# Side-chain edits in a nanobody designed against a Bacillales acylphosphatase

The target was an acylphosphatase from Bacillales: MVRYHILVTGKVQGVGFRRFTQKQAVNLKIVGWVRNKLDGTVEIEAEGKPQNMNDFITLLWQGPLRAVVDQVQSQPIRGLKGYRRFVIKRNG

The starting nanobody, numbered sequentially along its chain, was: QVQLQESGGGLVQAGGSLRLSCAASGRISTNIVMGWFRQAPGKEREFVAAVSWSGGRTYNADSVKGRFTISRDNAKNTVSLQMNSLKPEDTAVYYCAAFFIDTETGTYKQYWGQGTQVTVSS

All structures and binding effects described here were computed, and none was measured.

1. Changing the nanobody's phenylalanine 99 to lysine was predicted to weaken binding greatly. In CDR3, Phe99 had rested against the target's Trp61 and made a backbone hydrogen bond to its Asn54. The variant could not be placed reliably on the target, perhaps because a flexible, charged side chain is a poor partner for an indole ring. The starting sequence remained the working design.

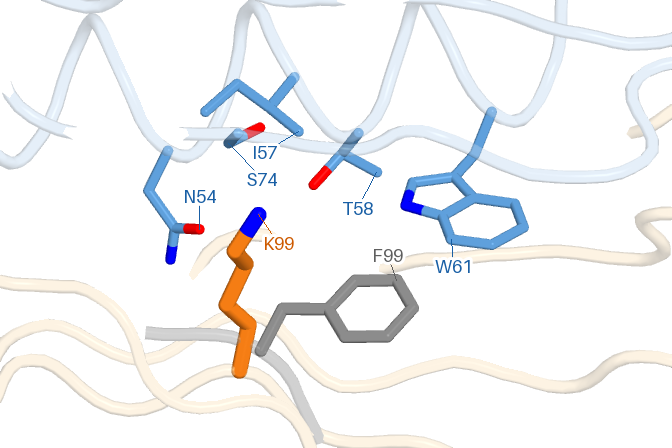
Phenylalanine 99 to lysine, overlaid on the earlier pose, with the old side chain gray, the new one orange and target Asn54, Ile57, Thr58, Trp61 and Ser74 blue. Throughout, dashed lines are the polar contacts of just the one model drawn; the text follows the consensus of the predictions, so the two can differ.

2. Predicted affinity increased with arginine 57 to lysine and phenylalanine 99 to tryptophan. Trp99 gave up the backbone bond to target Asn54, but kept the packing on Trp61 and both packed against and hydrogen-bonded to Thr58. Position 57, in CDR2, went from marginal contact to none that persisted. Elsewhere, binder Gln110 gained a hydrogen bond to target Gln71, while Ser52 lost one to target Asp55 and some packing fell away. The larger ring, with its hydrogen-bond donor, was the likelier cause, although the edits were not separated. Both entered the working design.

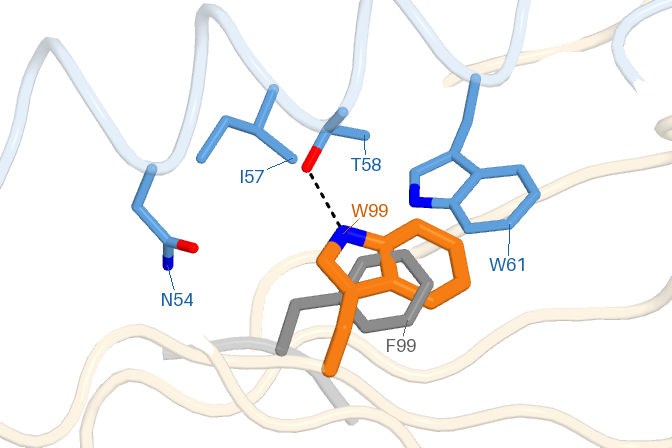
Phenylalanine 99 to tryptophan, with target Asn54, Ile57, Thr58 and Trp61.

3. Tyrosine 59 to leucine, in CDR2, was computed to be unfavorable and was dropped. The tyrosine had lain on the target's helix at Thr58 and Leu59 while hydrogen-bonding to Asp55. Leucine preserved the packing and reached Gln62, but had no hydroxyl to offer. That loss apparently mattered, even though binder Lys57 now formed a salt bridge with Asp55.

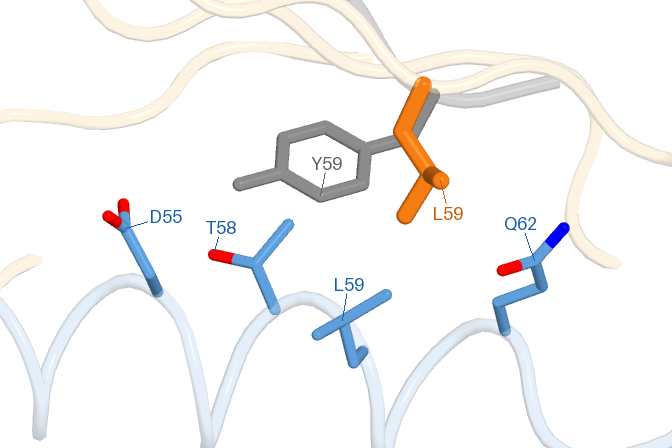
Tyrosine 59 to leucine, with target Asp55, Thr58, Leu59 and Gln62.

4. Phenylalanine 100 to tryptophan was predicted to be neutral. Either ring at this CDR3 position only grazed the target's Asn54, so the added surface seemingly had little to rest on. The working design kept phenylalanine.

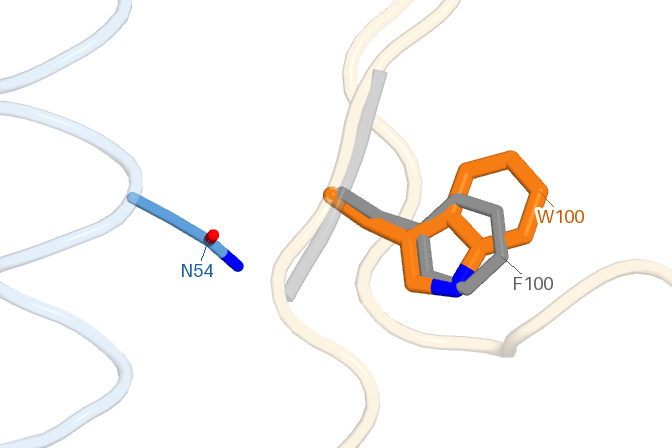
Phenylalanine 100 to tryptophan, with target Asn54.

5. Serine 52 to asparagine, lysine 57 to arginine and glycine 106 to aspartate together decreased predicted affinity. In CDR2, Asn52 gained a hydrogen bond and Arg57 a salt bridge, both to the target's Asp55, where neither position had held a steady contact. In CDR3, Asp106 retained glycine's backbone bond to target Tyr4. These contacts did not account for the decline, and none of the edits was kept.

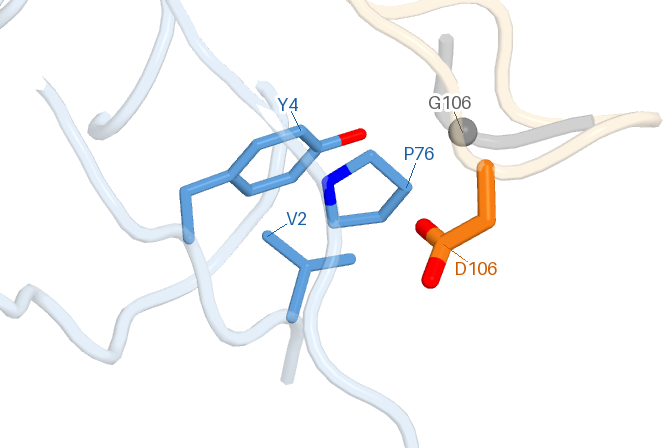
Glycine 106 to aspartate, with target Val2, Tyr4 and Pro76.

6. The variant with valine 33 to leucine and glutamine 110 to histidine was far inferior by the score and was discarded. In CDR1, Leu33 pressed on target Asn54 and Thr58, which valine had only brushed. In CDR3, His110 packed on target Trp61 but lacked glutamine's hydrogen bonds to Gln71 and the Val72 backbone. The binder's Trp99 also lost contact with Trp61, and its Glu44 came near the like-charged target Asp70. Crowding at the helix or the loss of the strand bonds could each have contributed.

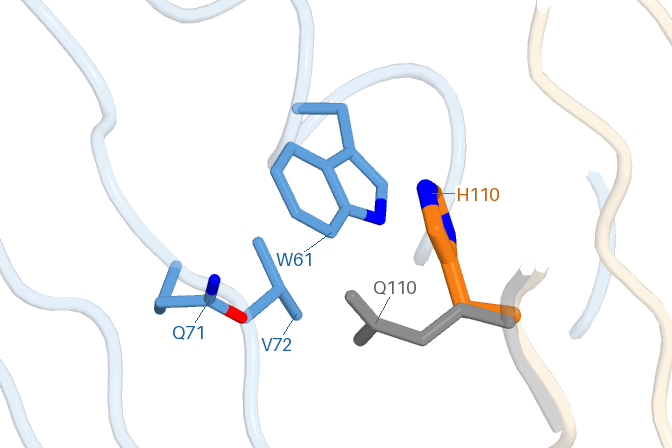
Glutamine 110 to histidine, with target Trp61, Gln71 and Val72.

7. Combining tyrosine 59 to arginine, threonine 107 to tryptophan and glutamine 110 to asparagine was predicted to weaken binding. Arg59 kept only the packing on target Leu59, losing Thr58 and, despite its charge, Asp55. Trp107 found new packing on target Gln75 and Pro76. The shorter Asn110 touched Trp61 and still bonded to Gln71, but no longer to the Val72 backbone. Binder Tyr108 also traded its hydrogen bond to target Trp61 for one to Asn54. The losses seemed to outweigh the gains, and the working design stood.

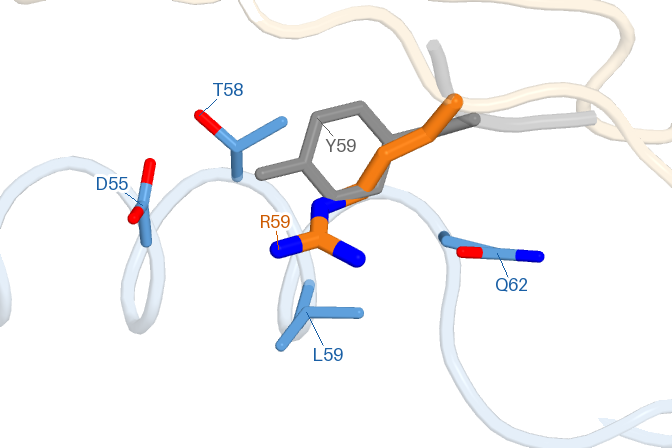
Tyrosine 59 to arginine, with target Asp55, Thr58, Leu59 and Gln62.

8. Predicted affinity was essentially unchanged by asparagine 31 to serine, serine 52 to asparagine and glycine 106 to aspartate. Position 31, in CDR1, bonded to target Asn54 through backbone either way. Asn52 again reached target Asp55, while Asp106 exchanged the backbone bond to target Tyr4 for packing on Pro76. Gains and losses may have cancelled, and the variant was not adopted.

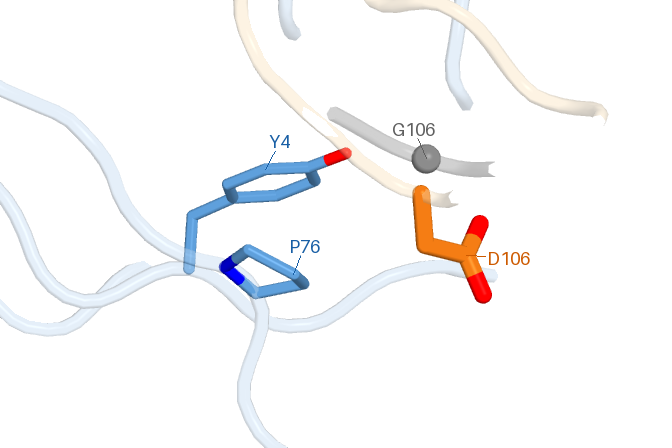
Glycine 106 to aspartate, with target Tyr4 and Pro76.

9. Asparagine 31 to serine, serine 52 to asparagine and phenylalanine 100 to tryptophan were jointly computed to be favorable. Ser31 preserved the backbone bond to target Asn54, which Trp100 scarcely reached. The new contact was the hydrogen bond from Asn52 to target Asp55, plausibly because an amide extends farther than serine's hydroxyl. That bond had also appeared in variants 5 and 8 without a net benefit, so the credit belonged to the combination. All three edits joined the working design.

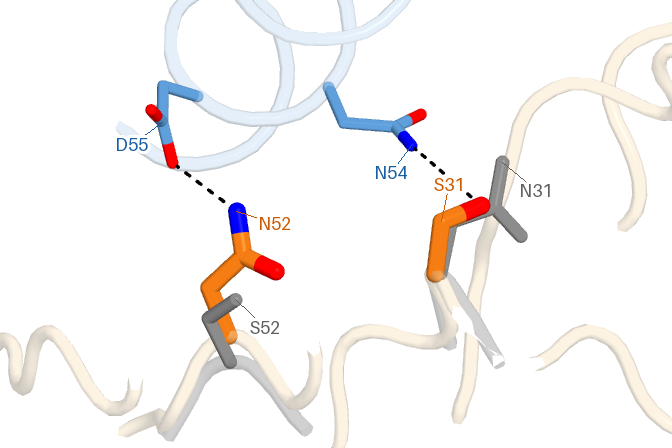
Asparagine 31 to serine and serine 52 to asparagine, with target Asn54 and Asp55.

10. On its own, valine 33 to leucine sharply decreased predicted affinity. Valine had packed on the target's Thr58, and leucine packed on both Thr58 and Asn54. The added contact suggested crowding, with the space beside the helix better suited to the smaller side chain. This edit may therefore have explained much of the decline in variant 6. Valine was retained.

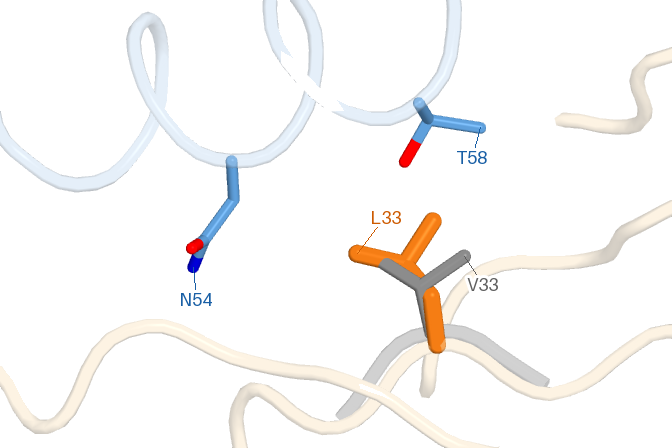
Valine 33 to leucine, with target Asn54 and Thr58.

11. Tyrosine 59 to methionine with tryptophan 99 to phenylalanine was predicted to be strongly deleterious. Met59 covered target Thr58 and Leu59 but lost the hydrogen bond to Asp55. Phe99 regained a backbone bond to target Asn54 while losing tryptophan's contacts with Thr58 and Trp61. In the framework, Phe47 left target Trp61, Arg45 lost its bond to the target's Asp70 backbone, and Glu44 approached that acidic residue. The interface appeared to have shifted broadly, and neither edit was carried forward.

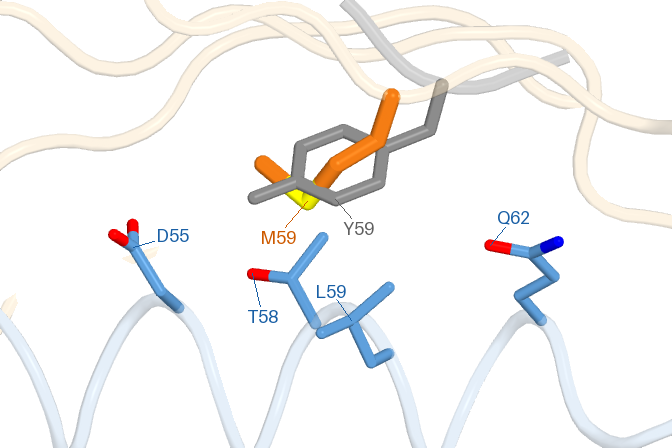
Tyrosine 59 to methionine, with target Asp55, Thr58, Leu59 and Gln62.

12. A large fall in predicted affinity followed tyrosine 108 to histidine, in CDR3. Histidine still packed on the target's Ile57 and Ser74, but the hydrogen bond to Trp61 disappeared, as did the one from binder Gln110 to target Gln71. The shorter ring probably could not reach where tyrosine's hydroxyl had. Tyr108 stayed in the working design.

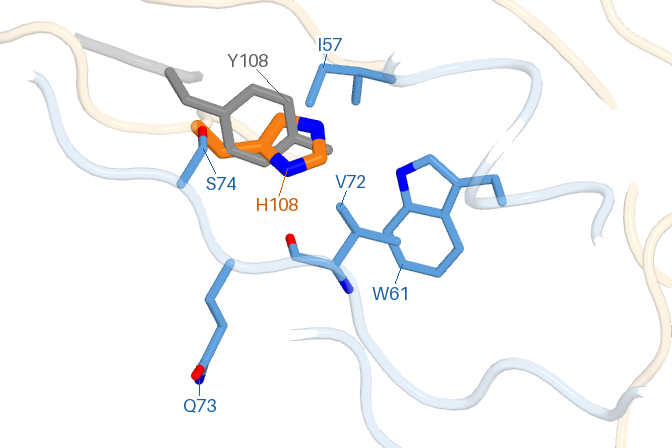
Tyrosine 108 to histidine, with target Ile57, Trp61, Val72, Gln73 and Ser74.

13. The variant bearing isoleucine 101 to leucine, tyrosine 108 to leucine and glutamine 110 to lysine was computed to be highly unfavorable and was set aside. Ile101 had nestled among target Tyr4, Met53, Asn54 and Ile57, while Tyr108 and Gln110 had supplied hydrogen bonds to Trp61, Gln71 and Val72. No dependable binding arrangement emerged. Altering the branching at 101 while replacing both polar groups may have disturbed too much of CDR3, though no single edit could be blamed.

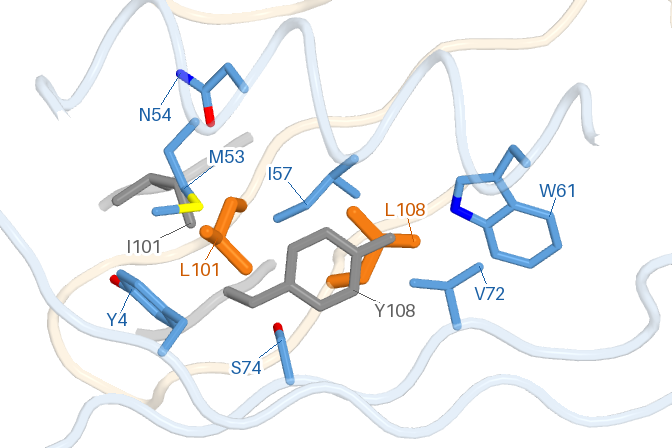
Isoleucine 101 to leucine and tyrosine 108 to leucine, with target Tyr4, Met53, Asn54, Ile57, Trp61, Val72 and Ser74.

14. Glycine 106 to aspartate, now made alone, was predicted to strengthen binding. Glycine had offered only a backbone bond to the target's Tyr4, whereas aspartate hydrogen-bonded to Tyr4 and packed on Pro76. Binder Thr107 took up a backbone bond to Tyr4, and Thr103 settled against target Pro50, suggesting a better-seated loop. Variants 5 and 8 had contained this edit without showing that set of contacts, so its value probably depended on the surrounding sequence. It was added to the working design.

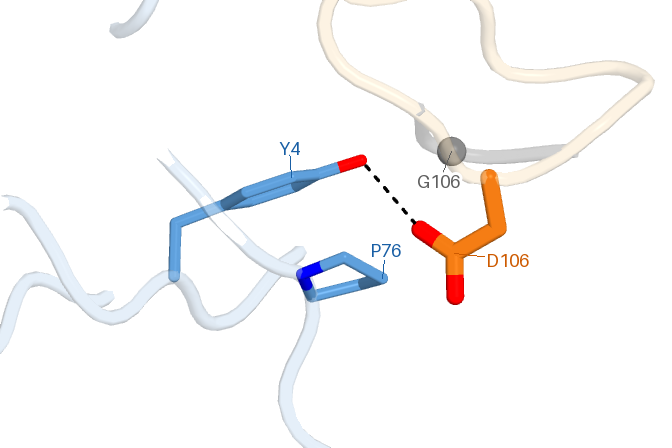
Glycine 106 to aspartate, with target Tyr4 and Pro76.

15. With tyrosine 59 to glycine, predicted affinity decreased steeply, and the edit was rejected. The position of the nanobody on the target became uncertain. Removing the side chain took away both the hydroxyl that bonded to target Asp55 and the ring that covered Thr58 and Leu59. This plausibly cost more than the leucine edit, which had preserved the packing.

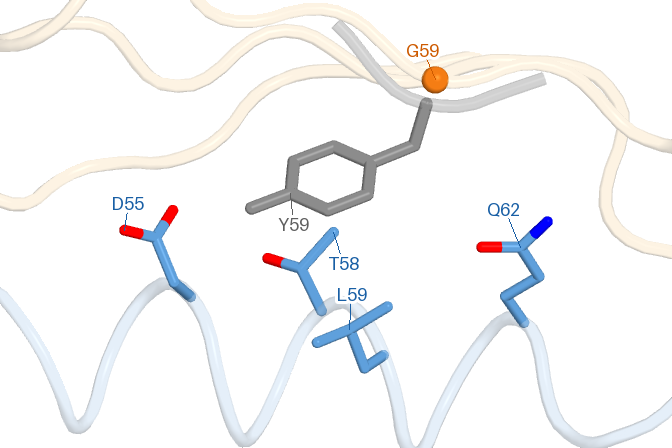
Tyrosine 59 to glycine, overlaid on the earlier pose, with target Asp55, Thr58, Leu59 and Gln62.

16. Asparagine 52 to arginine was predicted to be deleterious. Arginine replaced the hydrogen bond to target Asp55 with a salt bridge and packing, while binder Asp106 lost its contact with target Pro76. The long side chain may have displaced the nanobody slightly, or its charge may have been costly to desolvate. Asn52 was kept.

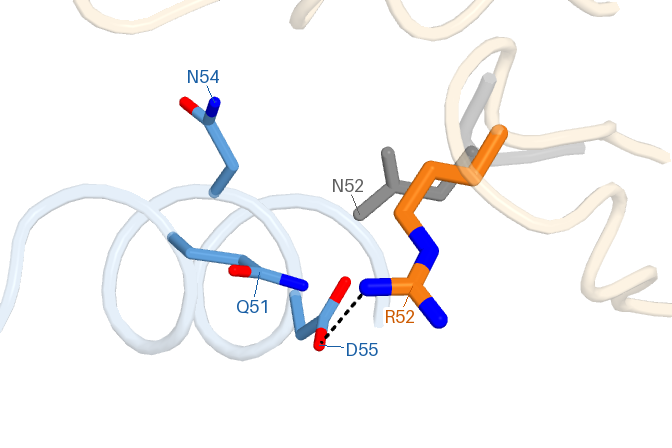
Asparagine 52 to arginine, with target Gln51, Asn54 and Asp55.

The best design was variant 14, which carried Ser31, Asn52, Lys57, Trp99, Trp100 and Asp106. It had a confidently modelled interface and was predicted to bind far better than the starting nanobody.

Its sequence was: QVQLQESGGGLVQAGGSLRLSCAASGRISTSIVMGWFRQAPGKEREFVAAVNWSGGKTYNADSVKGRFTISRDNAKNTVSLQMNSLKPEDTAVYYCAAWWIDTETDTYKQYWGQGTQVTVSS

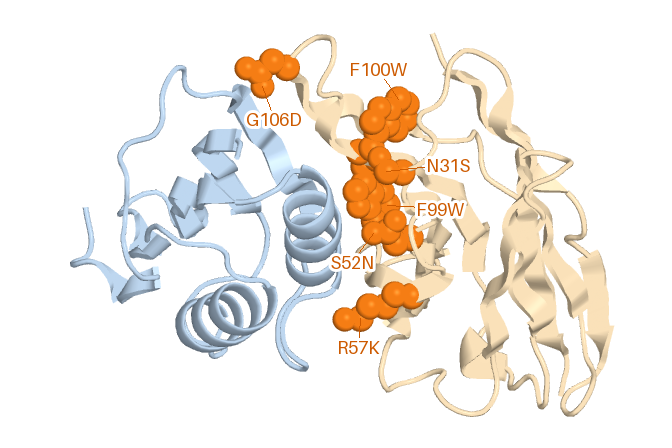
The final complex, with the target pale blue, the nanobody pale orange and the side chains that differed from the start as orange spheres.

Overall, the predictions favored a binder that covered the target's helix from Pro50 to Gln62 and hydrogen-bonded to the neighboring strands. On the helix, they favored tyrosine at binder position 59, to combine packing with a bond to Asp55, tryptophan at 99 against Thr58 and Trp61, and a compact valine at 33. Target Trp61 was further surrounded by framework Phe37, Phe47 and Trp112 and hydrogen-bonded by Tyr108. Toward the strands, the favored design used Ile101 for hydrophobic packing, Asp106 to engage Tyr4 and Pro76, and Gln110 to bond to Gln71 and Val72, although 101 and 110 were never varied alone. Asparagine suited position 52 better than arginine, while the side chains at 31, 57 and 100 had little direct role.

The predictions argued against leucine at 33, lysine at 99, and any of the tested replacements for the tyrosines at 59 and 108. They also gave no support to pursuing target Asp55 with positive charge, since every variant that gained a salt bridge there was computed to bind less well than its working design.